# Editing a nanobody against a DUF2203 domain-containing protein from Acidobacteriota

Target sequence: MKTFTVSEANAALIEIEPDLVKLQRHHELLTAHRAEAEAASASSKFGGGMAAGTVYVTALCELRDIASAIADRGIEIKDIGRGLIDFPSLRNGRIVYLCWQLGEPLEIEFWHEQDGGFAGRKPL

Starting nanobody, numbered sequentially along the chain: QVQLQESGGGLVQPGGSLRLSCAASGTDIKGSSMGWYRQAPGKERELVASIYIGDSTLYAESVEGRFTISRDNVKNTLYLQMNSLKPEDTAMYYCRDKRTDSWGQGTQVTVSS

This is the structural model for those sequences.
């Protein structure tokens, strides 16, 4: 398991923030497409899904590629829609998580225990 | 605590325009992805428009070219300019701060002859 110091996590944030915004947008596009297709099916046939199929396949592929690249760096994506991520980190020989969410400063401010999650995060 | 307060809804004729406002407090909207959603009677809430950190946007197909999402970072206010309104745009419109998953109370838009 790759681990990050606070300094390493801060450096990574600068590089990946734009990718997290892209993930958020793709996630919303895919979610909205599904809702529109379901509504059309319930009331009347709507061909928008067929006309937009290439756009949605491209978004799905790009979402997969960006998410995989972030995961390959050892970063855990916890909520794509909120842009919430965890960096595994060592604290006294055990794994904890440096916690960050889109819209926070590009400097890690919080950490949590392995079972703590966003709700259980603590100041550094 | 994030608070979002929508305004600007009302009754308008087909083809008309409205501008919705969402005043935010307890958060800086410049640093958040924000969105407008709507819910018509008997339907699920659906995305209308989003504006992301860095100011890229996303519109539902049904409103693209007619609606414009924007924000005024000085007034800390999100806007939805709605032009060429149709009866099918009738709904309760909600503002959302996606970072905190906070919602406003909604403002009613009714498009009727």
């Amino acid at each position: 398991m790759k681990t990050f110091t606070v300094s390493e996590a801060n450096a990574a944030l600068i590089e990946i923030e734009p990718d997290l915004v892209k993930l958020q947008r793709h996630h919303e596009l895919l979610t909205a497409h599904r809702a529109e297709a379901e509504a059309a099916s319930a009331s009347s046939k709507f061909g928008g899904g067929m006309a937009a199929g290439t756009v949605y396949v491209t978004a799905l592929c790009e979402l997969r590629d960006i998410a995989s690249a972030i995961a390959d760096r050892g970063i855990e994506i916890k909520d794509i829609g909120r842009g919430l991520i965890d960096f595994p980190s060592l604290r006294n020989g055990r794994i904890v998580y440096l916690c960050w969410q889109l819209g926070e400063p590009l400097e890690i401010e919080f950490w949590h225990e392995q079972d703590g999650g966003f709700a259980g995060r603590k100041p550094l | 605590q994030v608070q979002l307060q929508e305004s600007g809804g009302g009754l308008v004729q087909p083809g008309g325009s409205l501008r919705l406002s969402c005043a935010a407090s307890g958060t800086d909207i410049k640093g958040s992805s924000m969105g407008w959603y709507r819910q018509a009677p008997g339907k699920e809430r659906e995305l209308v428009a989003s504006i992301y950190i860095g100011d890229s946007t996303l519109y539902a197909e049904s409103v693209e070219g007619r609606f414009t999402i924007s924000r005024d970072n000085v007034k800390n206010t999100l806007y939805l300019q709605m032009n060429s309104l149709k009866p099918e745009d009738t709904a309760m419109y909600y503002c959302r701060d996606k970072r905190t998953d906070s919602w406003g109370q909604g403002t009613q838009v009714t498009v009727s002859s």

All structures and binding outcomes described here were computed, and none was measured.

## Trial 1: R99H

The binder's R99, in CDR3, packed against target Q101 and G103 and hydrogen-bonded to Q101 through its backbone. Histidine was predicted to improve binding, and this variant became the parent. H99 kept the packing and traded the Q101 bond for one to the backbone of target L102. Its compact ring may fit this loop better than a long, flexible arginine.

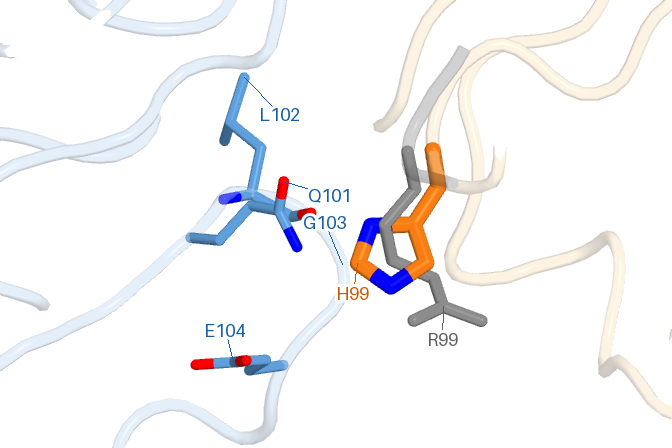
R99H beside target Q101, L102, G103 and E104, with the old side chain gray, the new one orange and the target's residues blue. In every panel, a dashed line is a polar contact in that particular model; the description keeps to bonds found in a majority of the models.

## Trial 2: Y52F

Y52, in the binder's CDR2, lay against V21, Q24 and R25 on a target helix and hydrogen-bonded to E28. The phenylalanine variant was predicted to bind far worse. The ring still packed on Q24, R25 and E28, but the hydrogen bond and V21 contact disappeared, and binder L58 lost touch with R25. The missing hydroxyl had probably anchored the ring to E28.

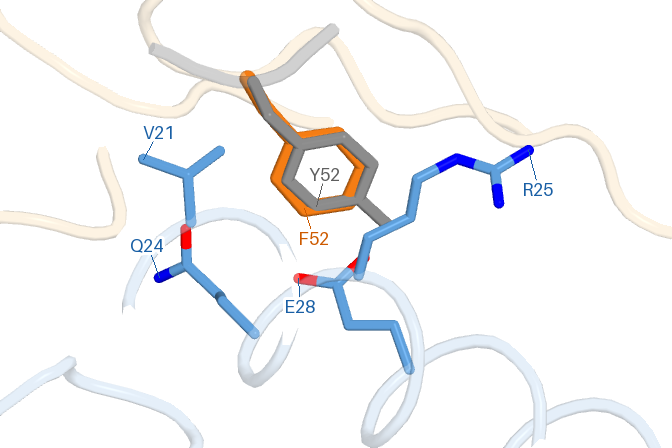
Y52F with target V21, Q24, R25 and E28.

## Trial 3: K98R

The binder's K98, in CDR3, formed a salt bridge with target E28. Arginine was predicted to impair binding severely, and the complex could not be modelled reliably. Since the positive charge was preserved, the site may require the size and shape of lysine's small ammonium group.

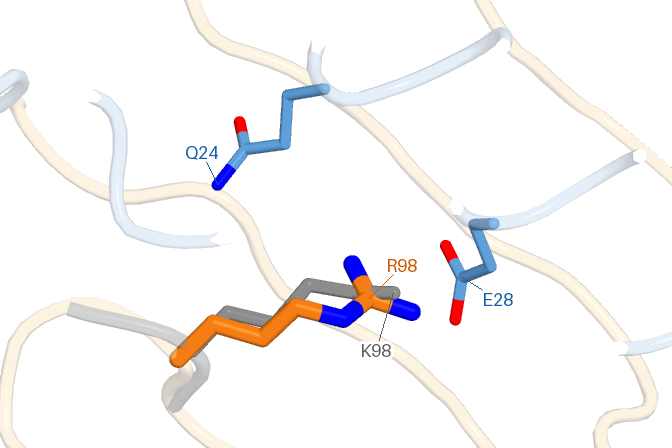
K98R laid onto the parent's pose, with target Q24 and E28.

## Trial 4: S33N

S33, in the binder's CDR1, hydrogen-bonded to target Q24. With asparagine, the design was expected to be a much weaker binder and had no dependable placement on the target. An amide can also form hydrogen bonds, but it may be too large to reproduce serine's short-range contact.

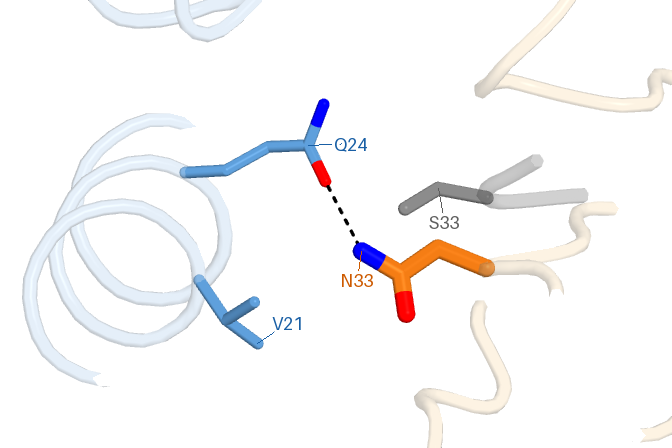
S33N with target V21 and Q24.

## Trial 5: S50F and K98N

Both binder residues engaged target E28, S50 from CDR2 by a hydrogen bond and K98 by its salt bridge. The double variant came out far behind in the prediction, with its position on the target uncertain. Phenylalanine replaced a hydroxyl with bulk, while asparagine removed a charge; either or both could have been responsible.

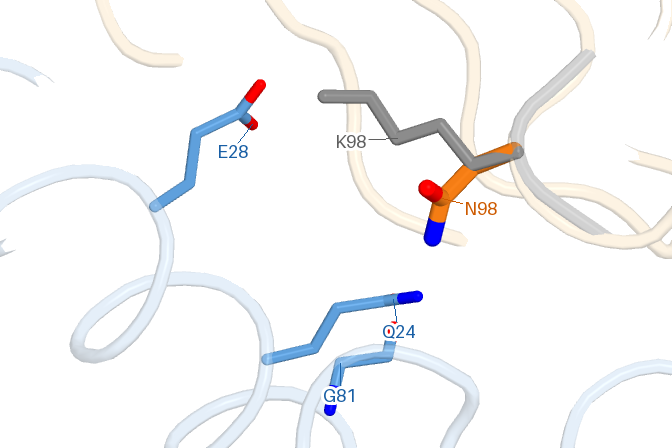
K98N laid onto the parent's pose, with target Q24, E28 and G81.

## Trial 6: G31Q and S56Y

The binder's G31, in CDR1, grazed target G103, and S56, in CDR2, lightly touched V21 and R25. Together the edits were predicted to be deleterious. Q31 still only brushed G103, and Y56 kept just a faint contact with V21. The larger side chains gained no firm interactions, though these small differences did not clearly explain the loss.

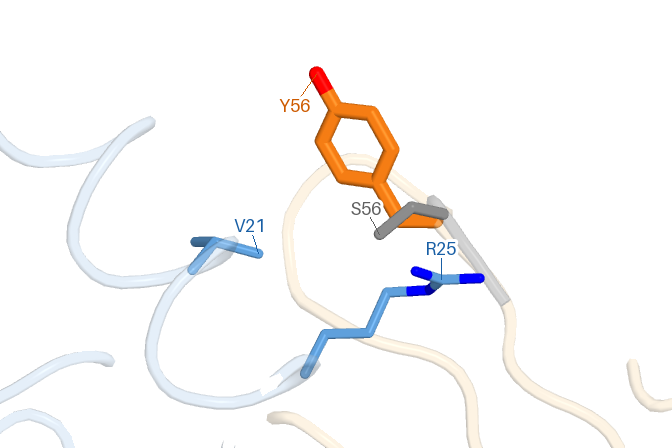
S56Y with target V21 and R25.

## Trial 7: S50T

This edit kept a hydroxyl at binder position 50, where serine hydrogen-bonded to target E28. Binding was predicted to be far worse, and no trustworthy arrangement of the complex emerged. Threonine adds only a methyl group, which suggests that there is little spare room here or that branching misdirects the hydroxyl.

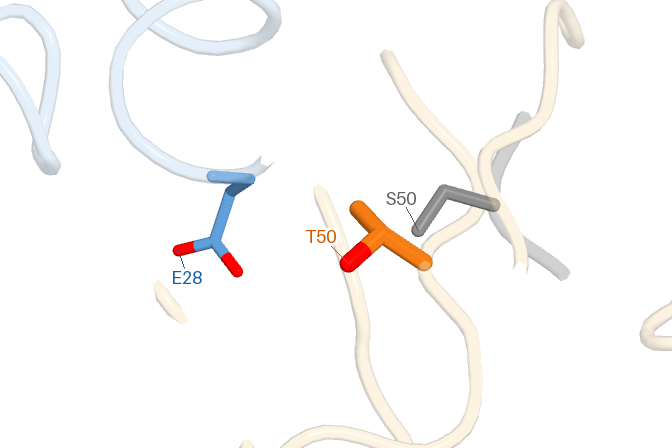
S50T with target E28.

## Trial 8: K98Y

Tyrosine replaced the binder lysine that paired with target E28. The edit was predicted to be strongly deleterious, leaving the binding mode unresolved. A bulky, neutral ring cannot form the salt bridge and, like arginine, may not fit the space that lysine occupied.

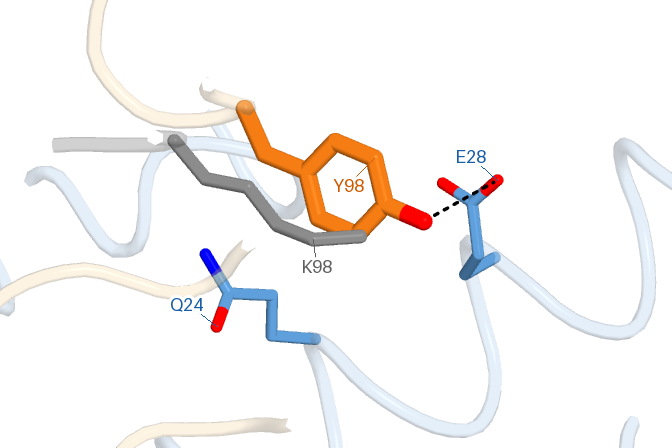
K98Y with target Q24 and E28.

## Trial 9: G31P and S56D

In the parent, binder G31 had only a glancing contact with target G103, as did S56 with V21 and R25. The pair of edits came out ahead in the prediction, and both were carried forward with H99 in the new parent.

D56 formed a salt bridge with target R25, and H99 gained a backbone hydrogen bond to Q101. P31 made no lasting contact, although proline could have stiffened CDR1. The new charge pairing is a plausible reason for the gain, but neither edit was tested alone.

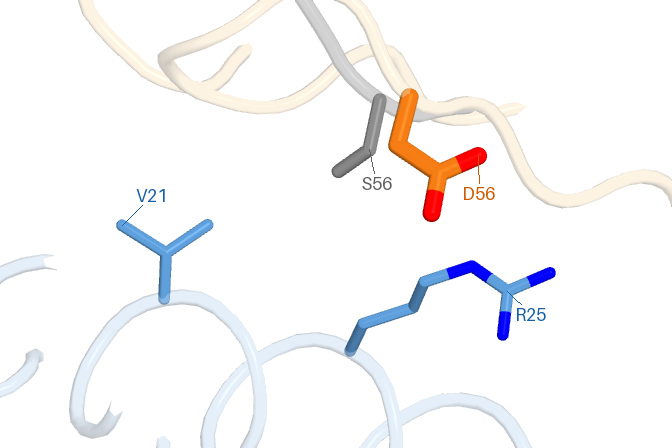
S56D with target V21 and R25.

## Trial 10: S33P

Proline replaced the binder serine that hydrogen-bonded to target Q24. The variant was predicted to bind much worse and could not be placed with confidence. Proline lacks a hydroxyl and constrains the backbone. Together with S33N, this suggested that the position needs a side chain that is both small and polar.

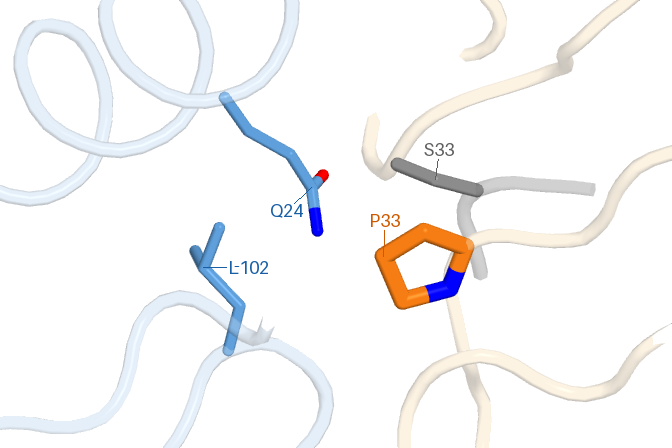
S33P with target Q24 and L102.

## Trial 11: K98R

The lysine-to-arginine edit was repeated in the parent carrying P31 and D56, where binder K98 still paired with target E28. It was again predicted to impair binding greatly, with no reliable model of the complex. The added salt bridge at R25 apparently could not compensate for disturbing the one at E28.

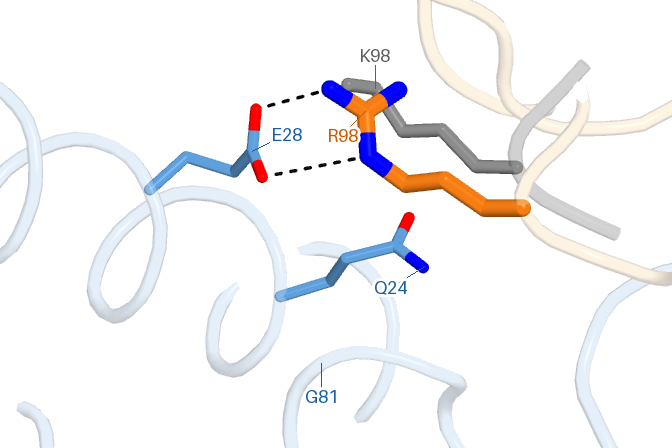
K98R with target Q24, E28 and G81.

## Trial 12: L58D

L58, in the binder's CDR2, packed against target E28 and L29. The aspartate variant was expected to be a far weaker binder, and its orientation on the target was uncertain. The edit removed a hydrophobic partner for L29 and would have put a negative charge beside E28, both likely costs.

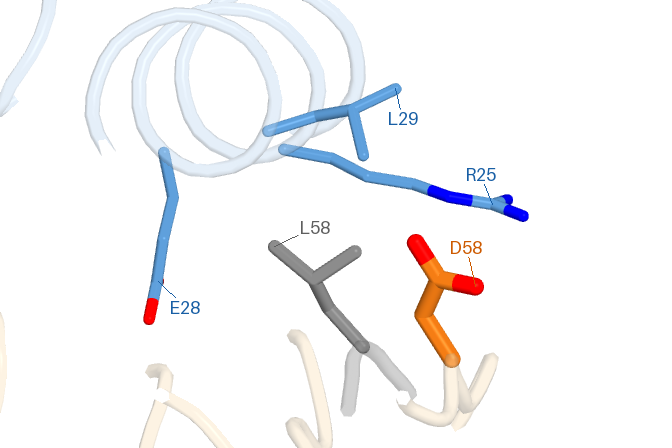
L58D with target R25, E28 and L29.

## Trial 13: K30Y

K30, in the binder's CDR1, skimmed G103 and P105 in the target loop. Tyrosine was predicted to impair binding. Y30 found no consistent contact, although binder H99 gained a hydrogen bond to Q101. These changes offered no clear explanation for the outcome.

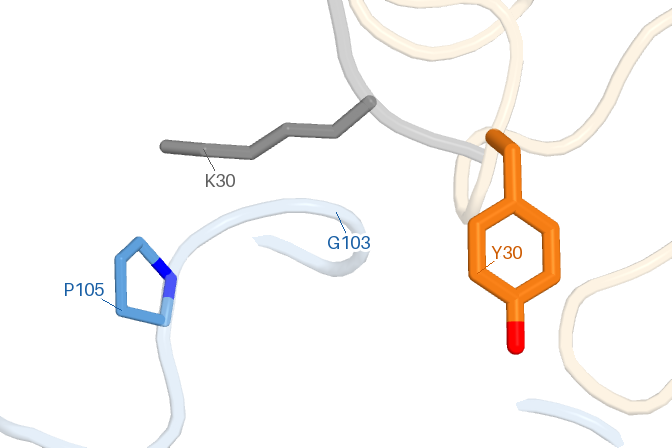
K30Y with target G103 and P105.

## Trial 14: D56G and H99R

Binder D56 formed the salt bridge with target R25, while H99 hydrogen-bonded to Q101 and the L102 backbone and packed on G103 and E104. The double variant fell far behind the parent in the prediction. G56 had no persistent contact, and R99 kept only the backbone bond to Q101. Trial 1 had already favored histidine over arginine, so the loss could not be assigned to the missing salt bridge alone.

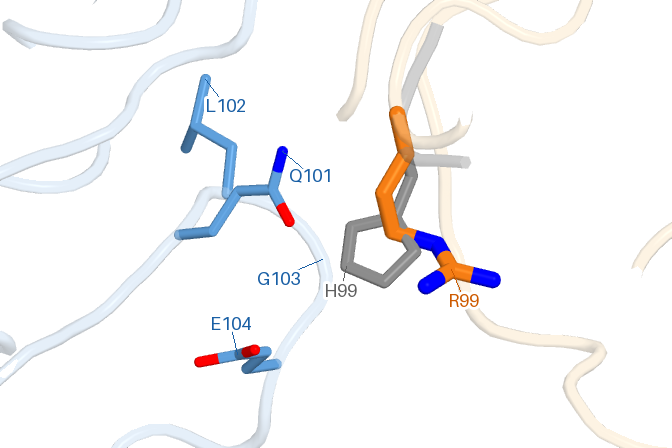
H99R with target Q101, L102, G103 and E104.

## Trial 15: K98H and H99R

These neighboring CDR3 edits changed the binder's salt bridge to target E28 and its contacts along Q101 to E104. The combination was predicted to be highly deleterious and gave no credible bound structure. Histidine is shorter than lysine and mostly uncharged at neutral pH, so it probably could not sustain the salt bridge. Arginine at 99 may have added to the loss.

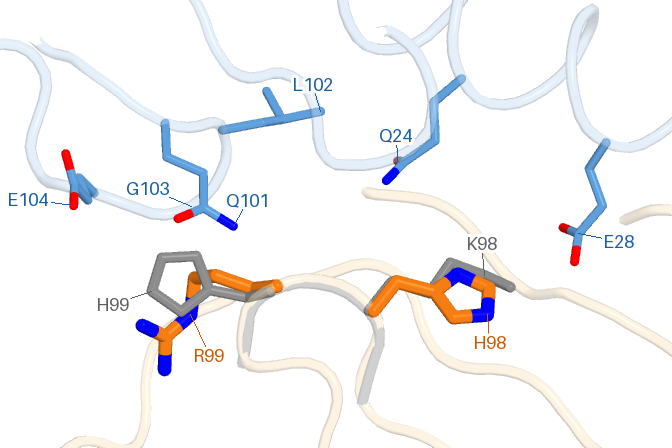
H99R and K98H laid onto the parent's pose, with target Q24, E28 and Q101 to E104.

## Trial 16: I53L and D56N

In the binder's CDR2, I53 packed on target V21 and D56 paired with R25. The variant was predicted to bind worse. L53 kept the V21 contact and also reached L102, but N56 made no stable contact. Asparagine resembles aspartate without its charge, so the lost salt bridge is a likely cause, although an effect of leucine could not be excluded.

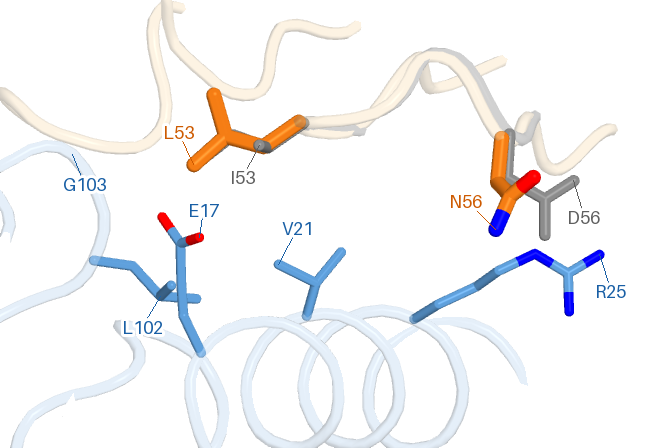
I53L and D56N with target E17, V21, R25, L102 and G103.

## Trial 17: Y52H

Binder Y52 packed on target Q24 and R25 and hydrogen-bonded to E28. With histidine, the design was expected to be a much weaker binder, and its docking was unresolved. The smaller ring can donate a hydrogen bond but probably cannot reach as far. As with Y52F, keeping an aromatic ring appeared insufficient without tyrosine's hydroxyl.

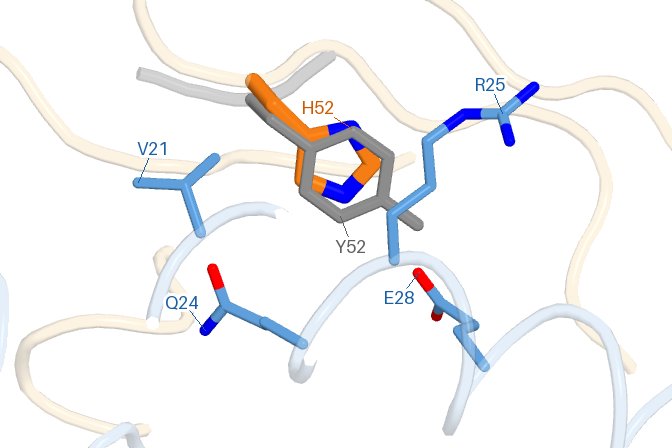
Y52H laid onto the parent's pose, with target V21, Q24, R25 and E28.

## The resulting design

The best design came from trial 9 and carried G31P, S56D and R99H. It was predicted to bind better than the starting nanobody, with moderate confidence in the modelled interface.

Final sequence: QVQLQESGGGLVQPGGSLRLSCAASGTDIKPSSMGWYRQAPGKERELVASIYIGDDTLYAESVEGRFTISRDNVKNTLYLQMNSLKPEDTAMYYCRDKHTDSWGQGTQVTVSS

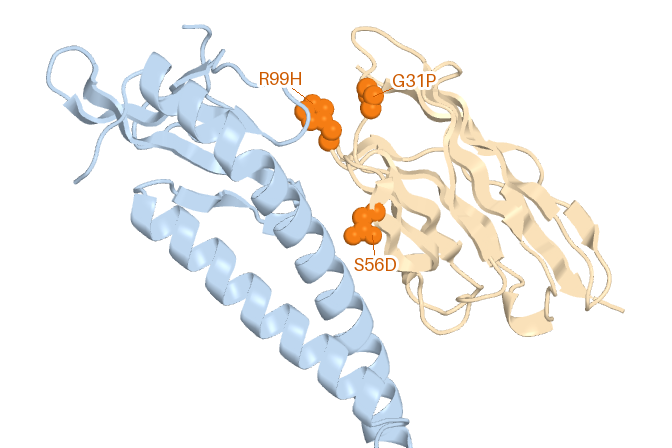
The final complex, with the target pale blue, the binder pale orange and the side chains that differ from the start as orange spheres.

## What this target wants from a binder

The predictions favor a closely fitted group of side chains around target E28: lysine at binder position 98 for the salt bridge, and serine at 50 and tyrosine at 52 for hydrogen bonds. Framework Y37 and L47 also contacted E28 but were never varied. Along the same helix, the predictions favor a small serine at 33 facing Q24 and a hydrophobic leucine at 58 against L29. Aspartate at 56 appears to suit R25, though it was only tested alongside other edits. At the target's Q101 to E104 stretch, histidine at 99 is preferred to arginine.

The predictions argue against even conservative edits around E28, including K98R, S50T and Y52F, and against asparagine or proline at 33 and an acid at 58. The bulkier residues tried at peripheral positions 30, 31 and 56 brought no predicted benefit when they made no firm contact. The favored design keeps the E28 group intact and adds well-matched polar contacts at its edges.